# Editing a nanobody against an MmcQ/YjbR family protein

A tyrosine sits on a loop of the target, and in the starting model side chains from every CDR of the nanobody gather around it. That target is an MmcQ/YjbR family DNA-binding protein from Alphaproteobacteria.

Target sequence: MPKLSVKQAEQRLIKFALTYPEAVLDHPWGHDAAKVKGKMFATFGGEANPKGEFSLTVKLPISAEMALTLPWVEQTDYGLGKAGWVTARLKSGDDFDLETMKGWIDQSYRAVAPKTLVKSLDPGTVR

Starting nanobody: EVQLVESGGGLVQPGGSLRLSCTTSTSDSRILKMGWYRQAPGKQRELVASIDIYDRIYYADSMKGRFTISRDNARNTVFLEMNNLTTEDTAVYYCNAFVLTSEGDLYDYWGQGTQVTVSS

Modelled complex:
């Protein structure tokens, strides 16, 4: 499988997050945060991380238990694990599955965003 | 909604000191972390210091030893004491609050910023 640098992986995941309805990127110092209506749905550690490391924080109401079986996934700080938040931390050279992380971003967006925006992702809801 | 009001900026000579204050509109325990950021002209905003609800403190490497972050007893005001200032510290300084909503969602709130200018 092709190896992406941690920075390349982070950039691809940020770009993916920004394809979602009304998603915007905020650049607080040391963090990159994808937001919808002011709420974070995917947070990347940016400069707050040690050099050569990547982190992704997402809300996983469905997949958190399974995600936490991975050695590079932990409950998010401040007790946020009770609300379904997890943090993935990857080091330079680690192997990871970009499509799995995109699925996590999708789940997080659907958990955080207003229901009307979430419905826009599921065309053909008329009946 | 959390509002943040910064104060204490101004003009100071190299080697001088300033104390920044940031007061929140609420004492809600859902403020998980507060911090100071700065942005110099033409540069990206950078984290200076933060303090969280467990009193864990972070300083950016370039600020260690010169800057001190602290919080008042009521936990609604955060201070940044800046000593031995140089022209490299000239920037707009922003207060930030990292907040958990009752629905378990995360928000970031920013102050309007206060200018610090170090010039002889």
């Amino acid at each position: 499988m092709p190896k992406l640098s941690v920075k390349q992986a982070e950039q691809r995941l940020i770009k993916f997050a920004l394809t979602y309805p009304e998603a915007v990127l905020d650049h607080p110092w040391g963090h990159d945060a994808a937001k919808v209506k002011g709420k974070m749905f995917a947070t990347f550690g940016g400069e707050a991380n040690p050099k050569g490391e990547f982190s992704l924080t997402v809300k996983l109401p469905i997949s958190a238990e399974m995600a936490l079986t991975l050695p590079w996934v932990e409950q998010t700080d401040y007790g946020l694990g009770k609300a379904g938040w997890v943090t993935a931390r990857l080091k330079s050279g680690d192997d990871f599955d970009l499509e799995t992380m995109k699925g996590w971003i999708d789940q997080s967006y659907r958990a955080v965003a207003p229901k009307t925006l979430v419905k826009s992702l599921d065309p053909g809801t008329v009946r | 909604e959390v509002q943040l009001v910064e104060s204490g900026g101004g003009l100071v000579q190299p080697g001088g000191s300033l104390r920044l204050s940031c007061t929140t509109s609420t004492s809600d325990s859902r403020i998980l972390k507060m911090g100071w950021y700065r942005q110099a002209p033409g540069k990206q905003r950078e984290l200076v210091a933060s303090i969280d609800i467990y009193d864990r403190i972070y300083y950016a490497d370039s600020m260690k030893g010169r800057f001190t972050i602290s919080r008042d007893n009521a936990r609604n005001t955060v201070f940044l004491e800046m000593n031995n200032l140089t022209t490299e510290d000239t920037a707009v300084y922003y207060c930030n609050a990292f907040v958990l909503t009752s629905e378990g969602d995360l928000y970031d709130y920013w102050g309007q910023g206060t200018q610090v200018t170090v010039s002889s």

The tyrosine is the target's Tyr78. Nearby, the target's Trp29 meets the nanobody's framework, while CDR3 runs along strands bearing the target's Lys39, Met40, Lys59 and Trp85. Numbering is sequential along each chain rather than following an antibody scheme.

All structures and outcomes here come from computation, not experiment. Each mutant is made from the incumbent, the best design so far, and compared with it.

## 1. Asp52 to Leu

Is the Asp52 to Leu mutant predicted to outperform the incumbent in binding the target?

Prediction: No, it falls far short. The binder's Asp52, in CDR2, rests against the target's Tyr78 and hydrogen-bonds to it. Leucine is similar in size but cannot form that bond, which may be why the mutant has no reliable placement on the target.

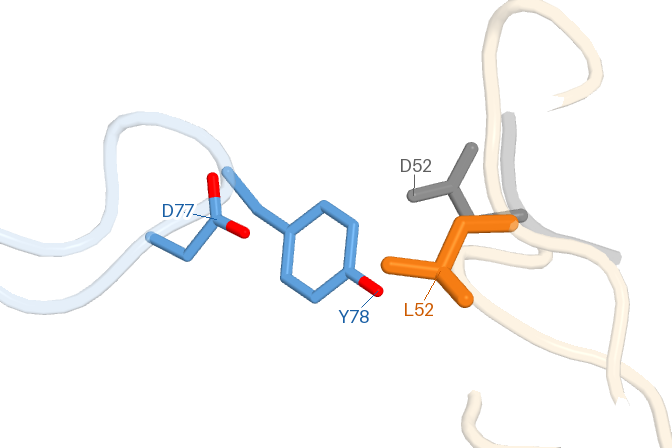
Asp52 to Leu, overlaid on the earlier pose near the target's Asp77 and Tyr78, with the old side chain gray, the new one orange and target residues blue. In every panel, a dashed line is a polar contact in that particular model; the text follows the consensus of the predictions, so the two can differ.

## 2. Arg56 to Asn

Should we expect Arg56 to Asn to leave binding intact, or change it?

Prediction: Change it, for the worse. The binder's Arg56, also in CDR2, forms a salt bridge with the target's Asp77. Asparagine, shorter and neutral, makes no lasting contact, so the lost charge pair is the likely cost.

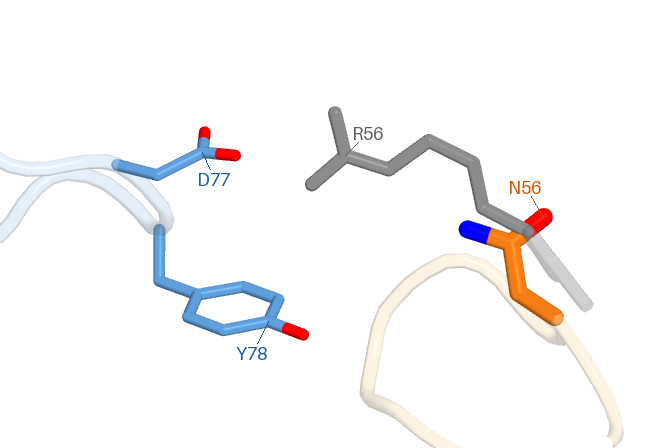
Arg56 to Asn, with the target's Asp77 and Tyr78.

## 3. Glu103 to Tyr and Leu106 to Trp

Would Glu103 to Tyr together with Leu106 to Trp likely compromise the binder's hold?

Prediction: Yes, the hold probably weakens. In CDR3, Glu103 pairs with the target's Lys39 and makes a backbone hydrogen bond to its Lys59, while Leu106 nestles among the target's Met40, Leu80 and Trp85. The mutant's position is uncertain. Lost charge or added bulk could be responsible, and the pair cannot be separated.

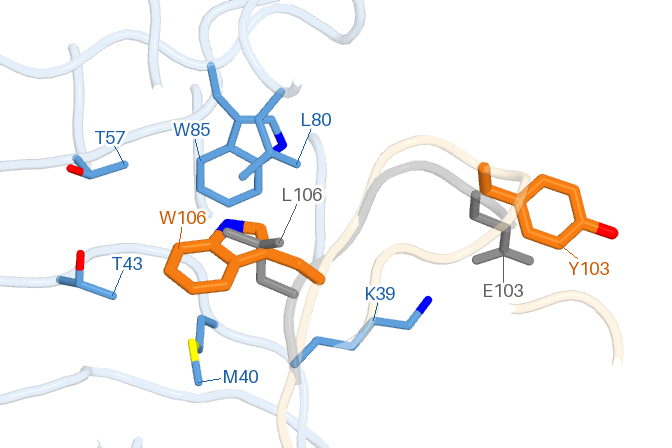
Glu103 to Tyr and Leu106 to Trp, with target residues including Lys39, Met40, Leu80 and Trp85.

## 4. Thr101 to Asp

Does the Thr101 to Asp mutant beat the incumbent in predicted binding?

Prediction: Yes, and it becomes the incumbent. Thr101, in CDR3, has no persistent contact with the target. Aspartate only grazes the target's Lys39, but the binder's Tyr107 gains a hydrogen bond to that lysine. Extra negative charge beside a positive side chain plausibly helps.

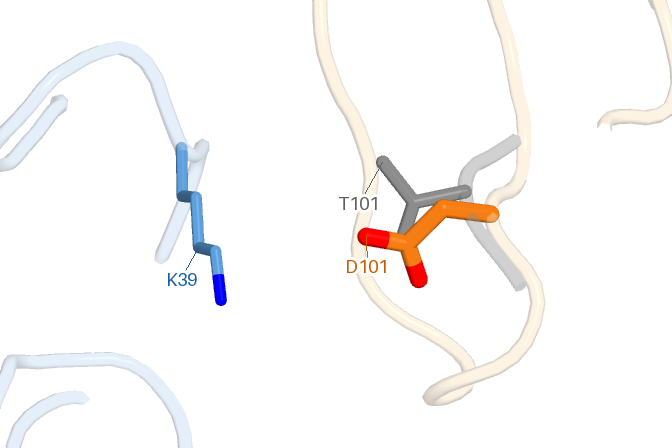
Thr101 to Asp, with the target's Lys39.

## 5. Leu32 to Trp

Is Leu32 to Trp expected to preserve binding or alter it?

Prediction: Alter it, very much for the worse. The binder's Leu32, in CDR1, fits against the target's Tyr78 and Leu80. With tryptophan there, no dependable binding arrangement emerges, perhaps because the large ring cannot fit the same space.

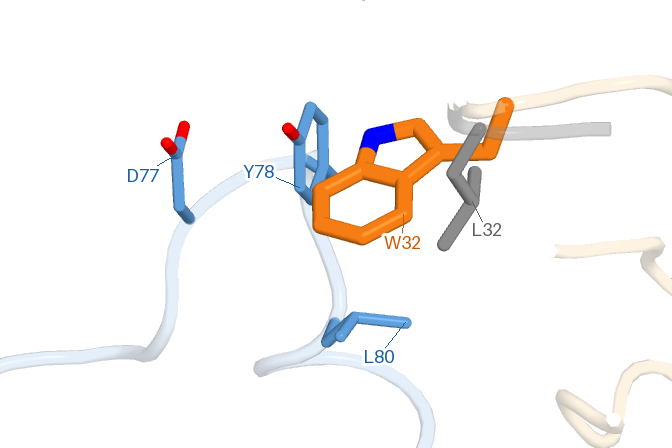
Leu32 to Trp, overlaid on the earlier pose beside the target's Asp77, Tyr78 and Leu80.

## 6. Leu32 to Ala and Asp105 to Ser

Are Leu32 to Ala and Asp105 to Ser together likely to loosen the binder's grip?

Prediction: Yes, severely. Alanine removes most of the side chain that meets the target's Tyr78 and Leu80. Serine removes the charge with which CDR3's Asp105 bridges the target's Lys39 and Lys59. The mutant cannot be placed with confidence, and either loss might account for that.

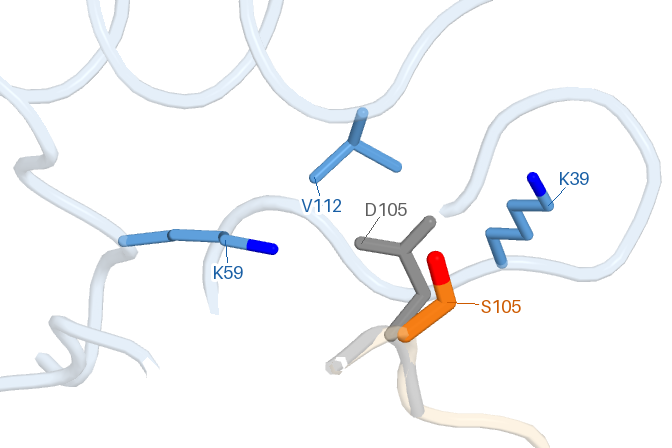
Asp105 to Ser, with the target's Lys39, Lys59 and Val112.

## 7. Asp108 to Ile

Is the Asp108 to Ile mutant predicted to bind better than the incumbent?

Prediction: No, the two are on par, and the incumbent stays. Asp108, in CDR3, forms a salt bridge with the target's Lys35 but lies near its similarly charged Asp26. Isoleucine trades both for nonpolar contact with the target's Pro28 and Met40. The binder's Trp110 gains a hydrogen bond to Asp26, while its Tyr107 loses the one to Lys39. Gains and losses appear to cancel.

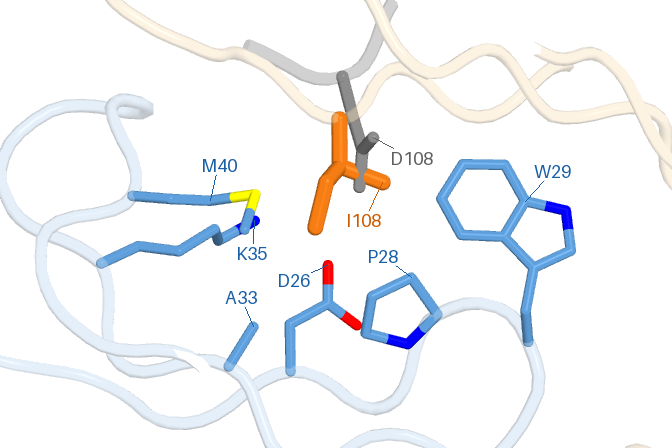
Asp108 to Ile, with target residues including Asp26, Pro28, Lys35 and Met40.

## 8. Tyr107 to Gln

Should we expect binding to stay the same with Tyr107 to Gln, or to shift?

Prediction: To shift for the better, so the edit is kept. Tyr107, in CDR3, lies against the target's Gly38 and Lys39 and hydrogen-bonds to the lysine. Glutamine merely leans on Lys39, but the binder's Asp101 now forms a salt bridge with it. The slimmer side chain may let that charge pair close up.

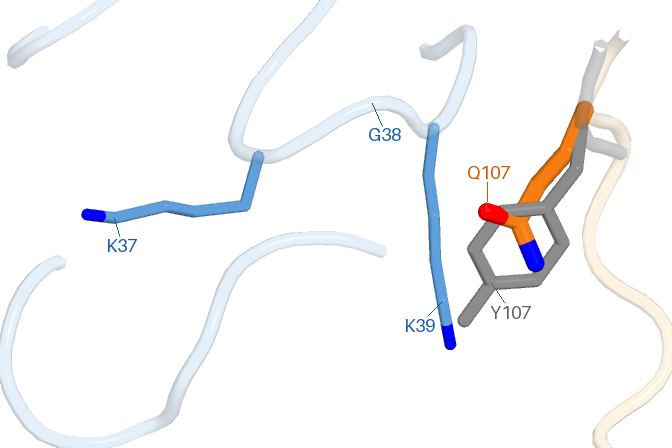
Tyr107 to Gln, with the target's Lys37, Gly38 and Lys39.

## 9. Leu106 to Phe

Would Leu106 to Phe likely weaken the hold on the target?

Prediction: Yes, it probably would. Like leucine, phenylalanine touches the target's Met40, Leu80 and Trp85 and keeps the backbone-to-backbone hydrogen bond with Met40. Its neighbours fare less well: the binder's Leu32, Phe98 and Gly104 lose contacts with the target's Leu80, Tyr78 and Lys59, respectively. Although the binder's Asp105 now reaches the target's Val112, the larger ring seems to nudge the interface apart.

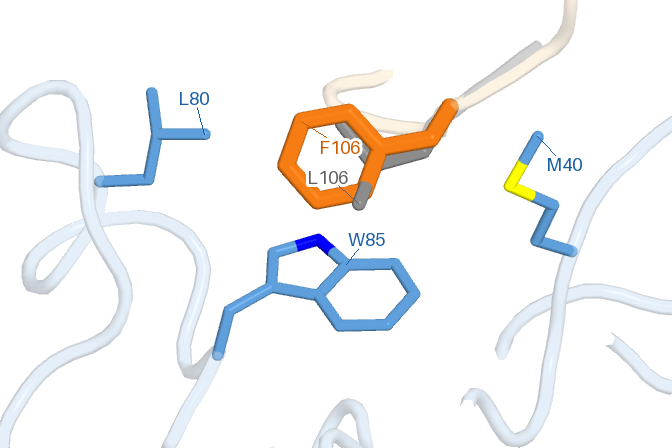
Leu106 to Phe, with the target's Met40, Leu80 and Trp85.

## 10. Asp52 to Ser and Asp105 to Gly

Does the mutant combining Asp52 to Ser and Asp105 to Gly surpass the incumbent in modelled binding?

Prediction: No, it does far worse. The edits remove the carboxylate that hydrogen-bonds to the target's Tyr78 and the one that pairs with its Lys39 and Lys59. No trustworthy pose results, and the blame cannot be divided.

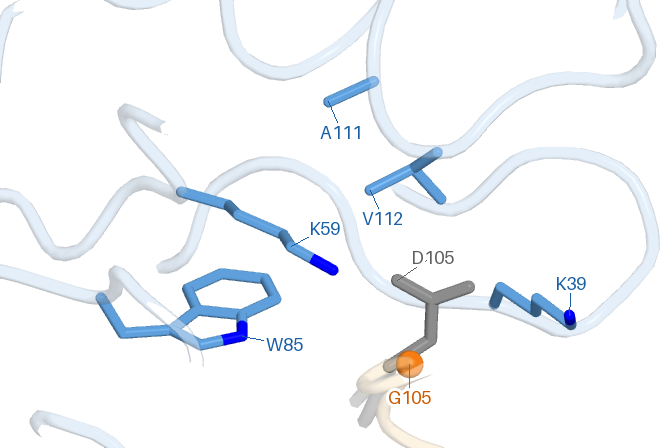
Asp105 to Gly, with target residues including Lys39, Lys59 and Trp85.

## 11. Leu106 to Arg and Asp108 to Gly

Are Leu106 to Arg and Asp108 to Gly expected to leave binding as it is?

Prediction: No, it becomes much weaker. The binder adopts a different pose, with Arg106 against the target's Tyr78 instead of its Met40, Leu80 and Trp85. Gly108 loses the aspartate's contacts with the target's Lys35 and Met40. A charge in leucine's greasy niche is a reasonable suspect, though neither edit is tested alone.

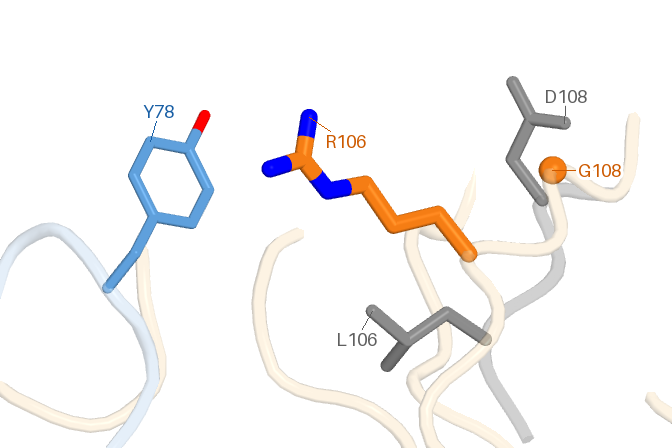
Leu106 to Arg and Asp108 to Gly near the target's Tyr78, with the old binder overlaid on the new pose.

## 12. Arg30 to Thr and Asp52 to Tyr

Would Arg30 to Thr plus Asp52 to Tyr be likely to compromise the hold?

Prediction: Yes, greatly. In CDR1, threonine gives up Arg30's faint contact with the target's Tyr78. Tyr52 still touches Tyr78 but hydrogen-bonds to the target's Glu47 instead, while the binder's Arg56 gains a bond to Tyr78. The binder's Lys33, Tyr37 and Ser50 all lose contacts with the target's Trp29. The bulky tyrosine may shift the binder, but the Arg30 edit could contribute too.

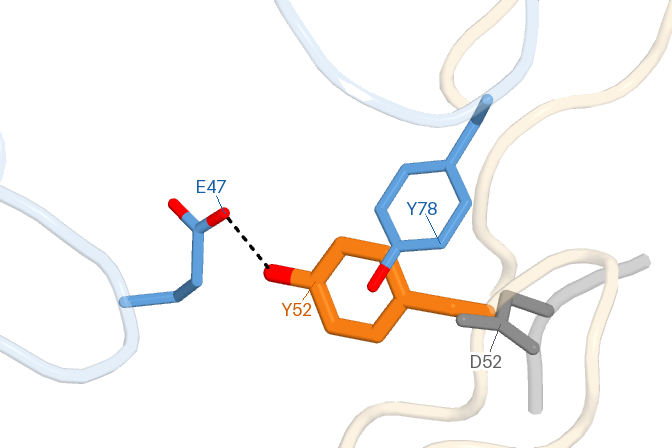
Asp52 to Tyr, with the target's Glu47 and Tyr78.

## 13. Gly104 to Arg

Is the Gly104 to Arg mutant a stronger predicted binder than the incumbent?

Prediction: No, it performs about equally and is not kept. Gly104, in CDR3, makes backbone hydrogen bonds to the target's Lys59 and Trp85. Arginine preserves them, touches the target's Ala83 and hydrogen-bonds to the backbone of its Lys82. The contacts do not explain why these additions bring no gain.

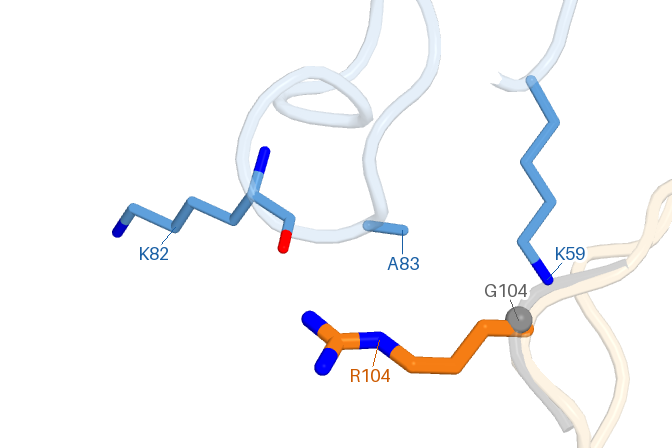
Gly104 to Arg, with the target's Lys59, Lys82 and Ala83.

## 14. Leu100 to Val

Should we expect Leu100 to Val to maintain binding or change it?

Prediction: Change it, for the better, making this mutant the incumbent. Both side chains at this CDR3 position rest on the target's Leu80, so the shorter valine still supplies a nonpolar partner. The binder's Gly104 loses its bond to the target's Lys59, leaving the improvement unexplained by contacts.

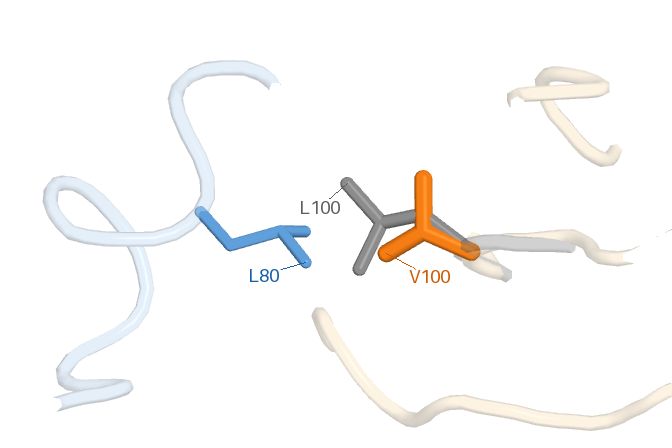
Leu100 to Val, with the target's Leu80.

## 15. Met34 to Leu and Asn96 to Arg

Would Met34 to Leu with Asn96 to Arg likely loosen the binder's hold?

Prediction: Unlikely; the hold probably tightens, and both edits are kept. Position 34, in CDR1, only brushes the target's Trp29 before and after. In CDR3, Asn96 touches and hydrogen-bonds to Trp29. Arginine instead lies along the target's Pro28 and Trp29 and forms a salt bridge with its Asp26, despite its positive Lys35 nearby. The binder's Asp108 gains a hydrogen bond to Trp29 and leaves the target's Met40. The new salt bridge is an appealing explanation, but neither edit is isolated.

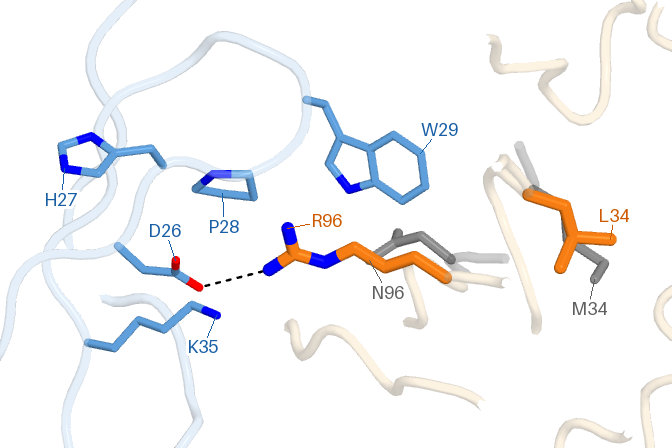
Met34 to Leu and Asn96 to Arg, with the target's Asp26, His27, Pro28, Trp29 and Lys35.

## What this target wants

The best design carries Met34 to Leu, Asn96 to Arg, Leu100 to Val, Thr101 to Asp and Tyr107 to Gln. Its interface is confidently modelled, and its predicted binding is far better than the starting design's.

Final nanobody: EVQLVESGGGLVQPGGSLRLSCTTSTSDSRILKLGWYRQAPGKQRELVASIDIYDRIYYADSMKGRFTISRDNARNTVFLEMNNLTTEDTAVYYCRAFVVDSEGDLQDYWGQGTQVTVSS

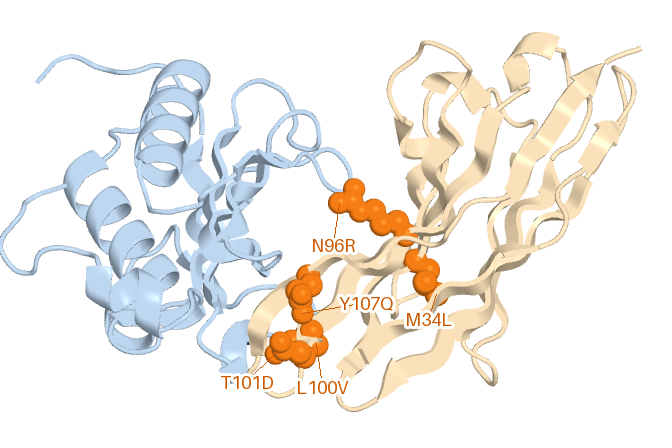
The final complex, with the target pale blue, the binder pale orange and side chains that differ from the start as orange spheres.

Around the target's Asp77 and Tyr78, the predictions favor keeping the binder's Asp52 as a hydrogen-bond partner and Arg56 as a countercharge. Against the target's Leu80 and its neighbours, they favor modest aliphatic side chains: Leu32, Val100 and Leu106.

Facing the target's Lys39 and Lys59, they favor an acidic CDR3, with glutamine at 107 alongside. Asp101 helps on its own, while the case for Glu103 and Asp105 rests on their contacts and on paired edits. The binder's Arg96 appears to suit the target's Asp26 and Trp29, though it is only tested with Leu34. Binder positions 104 and 108 each tolerate a very different side chain.

The predictions argue against bulky rings at binder positions 32 and 106, against replacing Asp52, and against stripping charge from Arg56 or the acidic stretch at 101 to 105.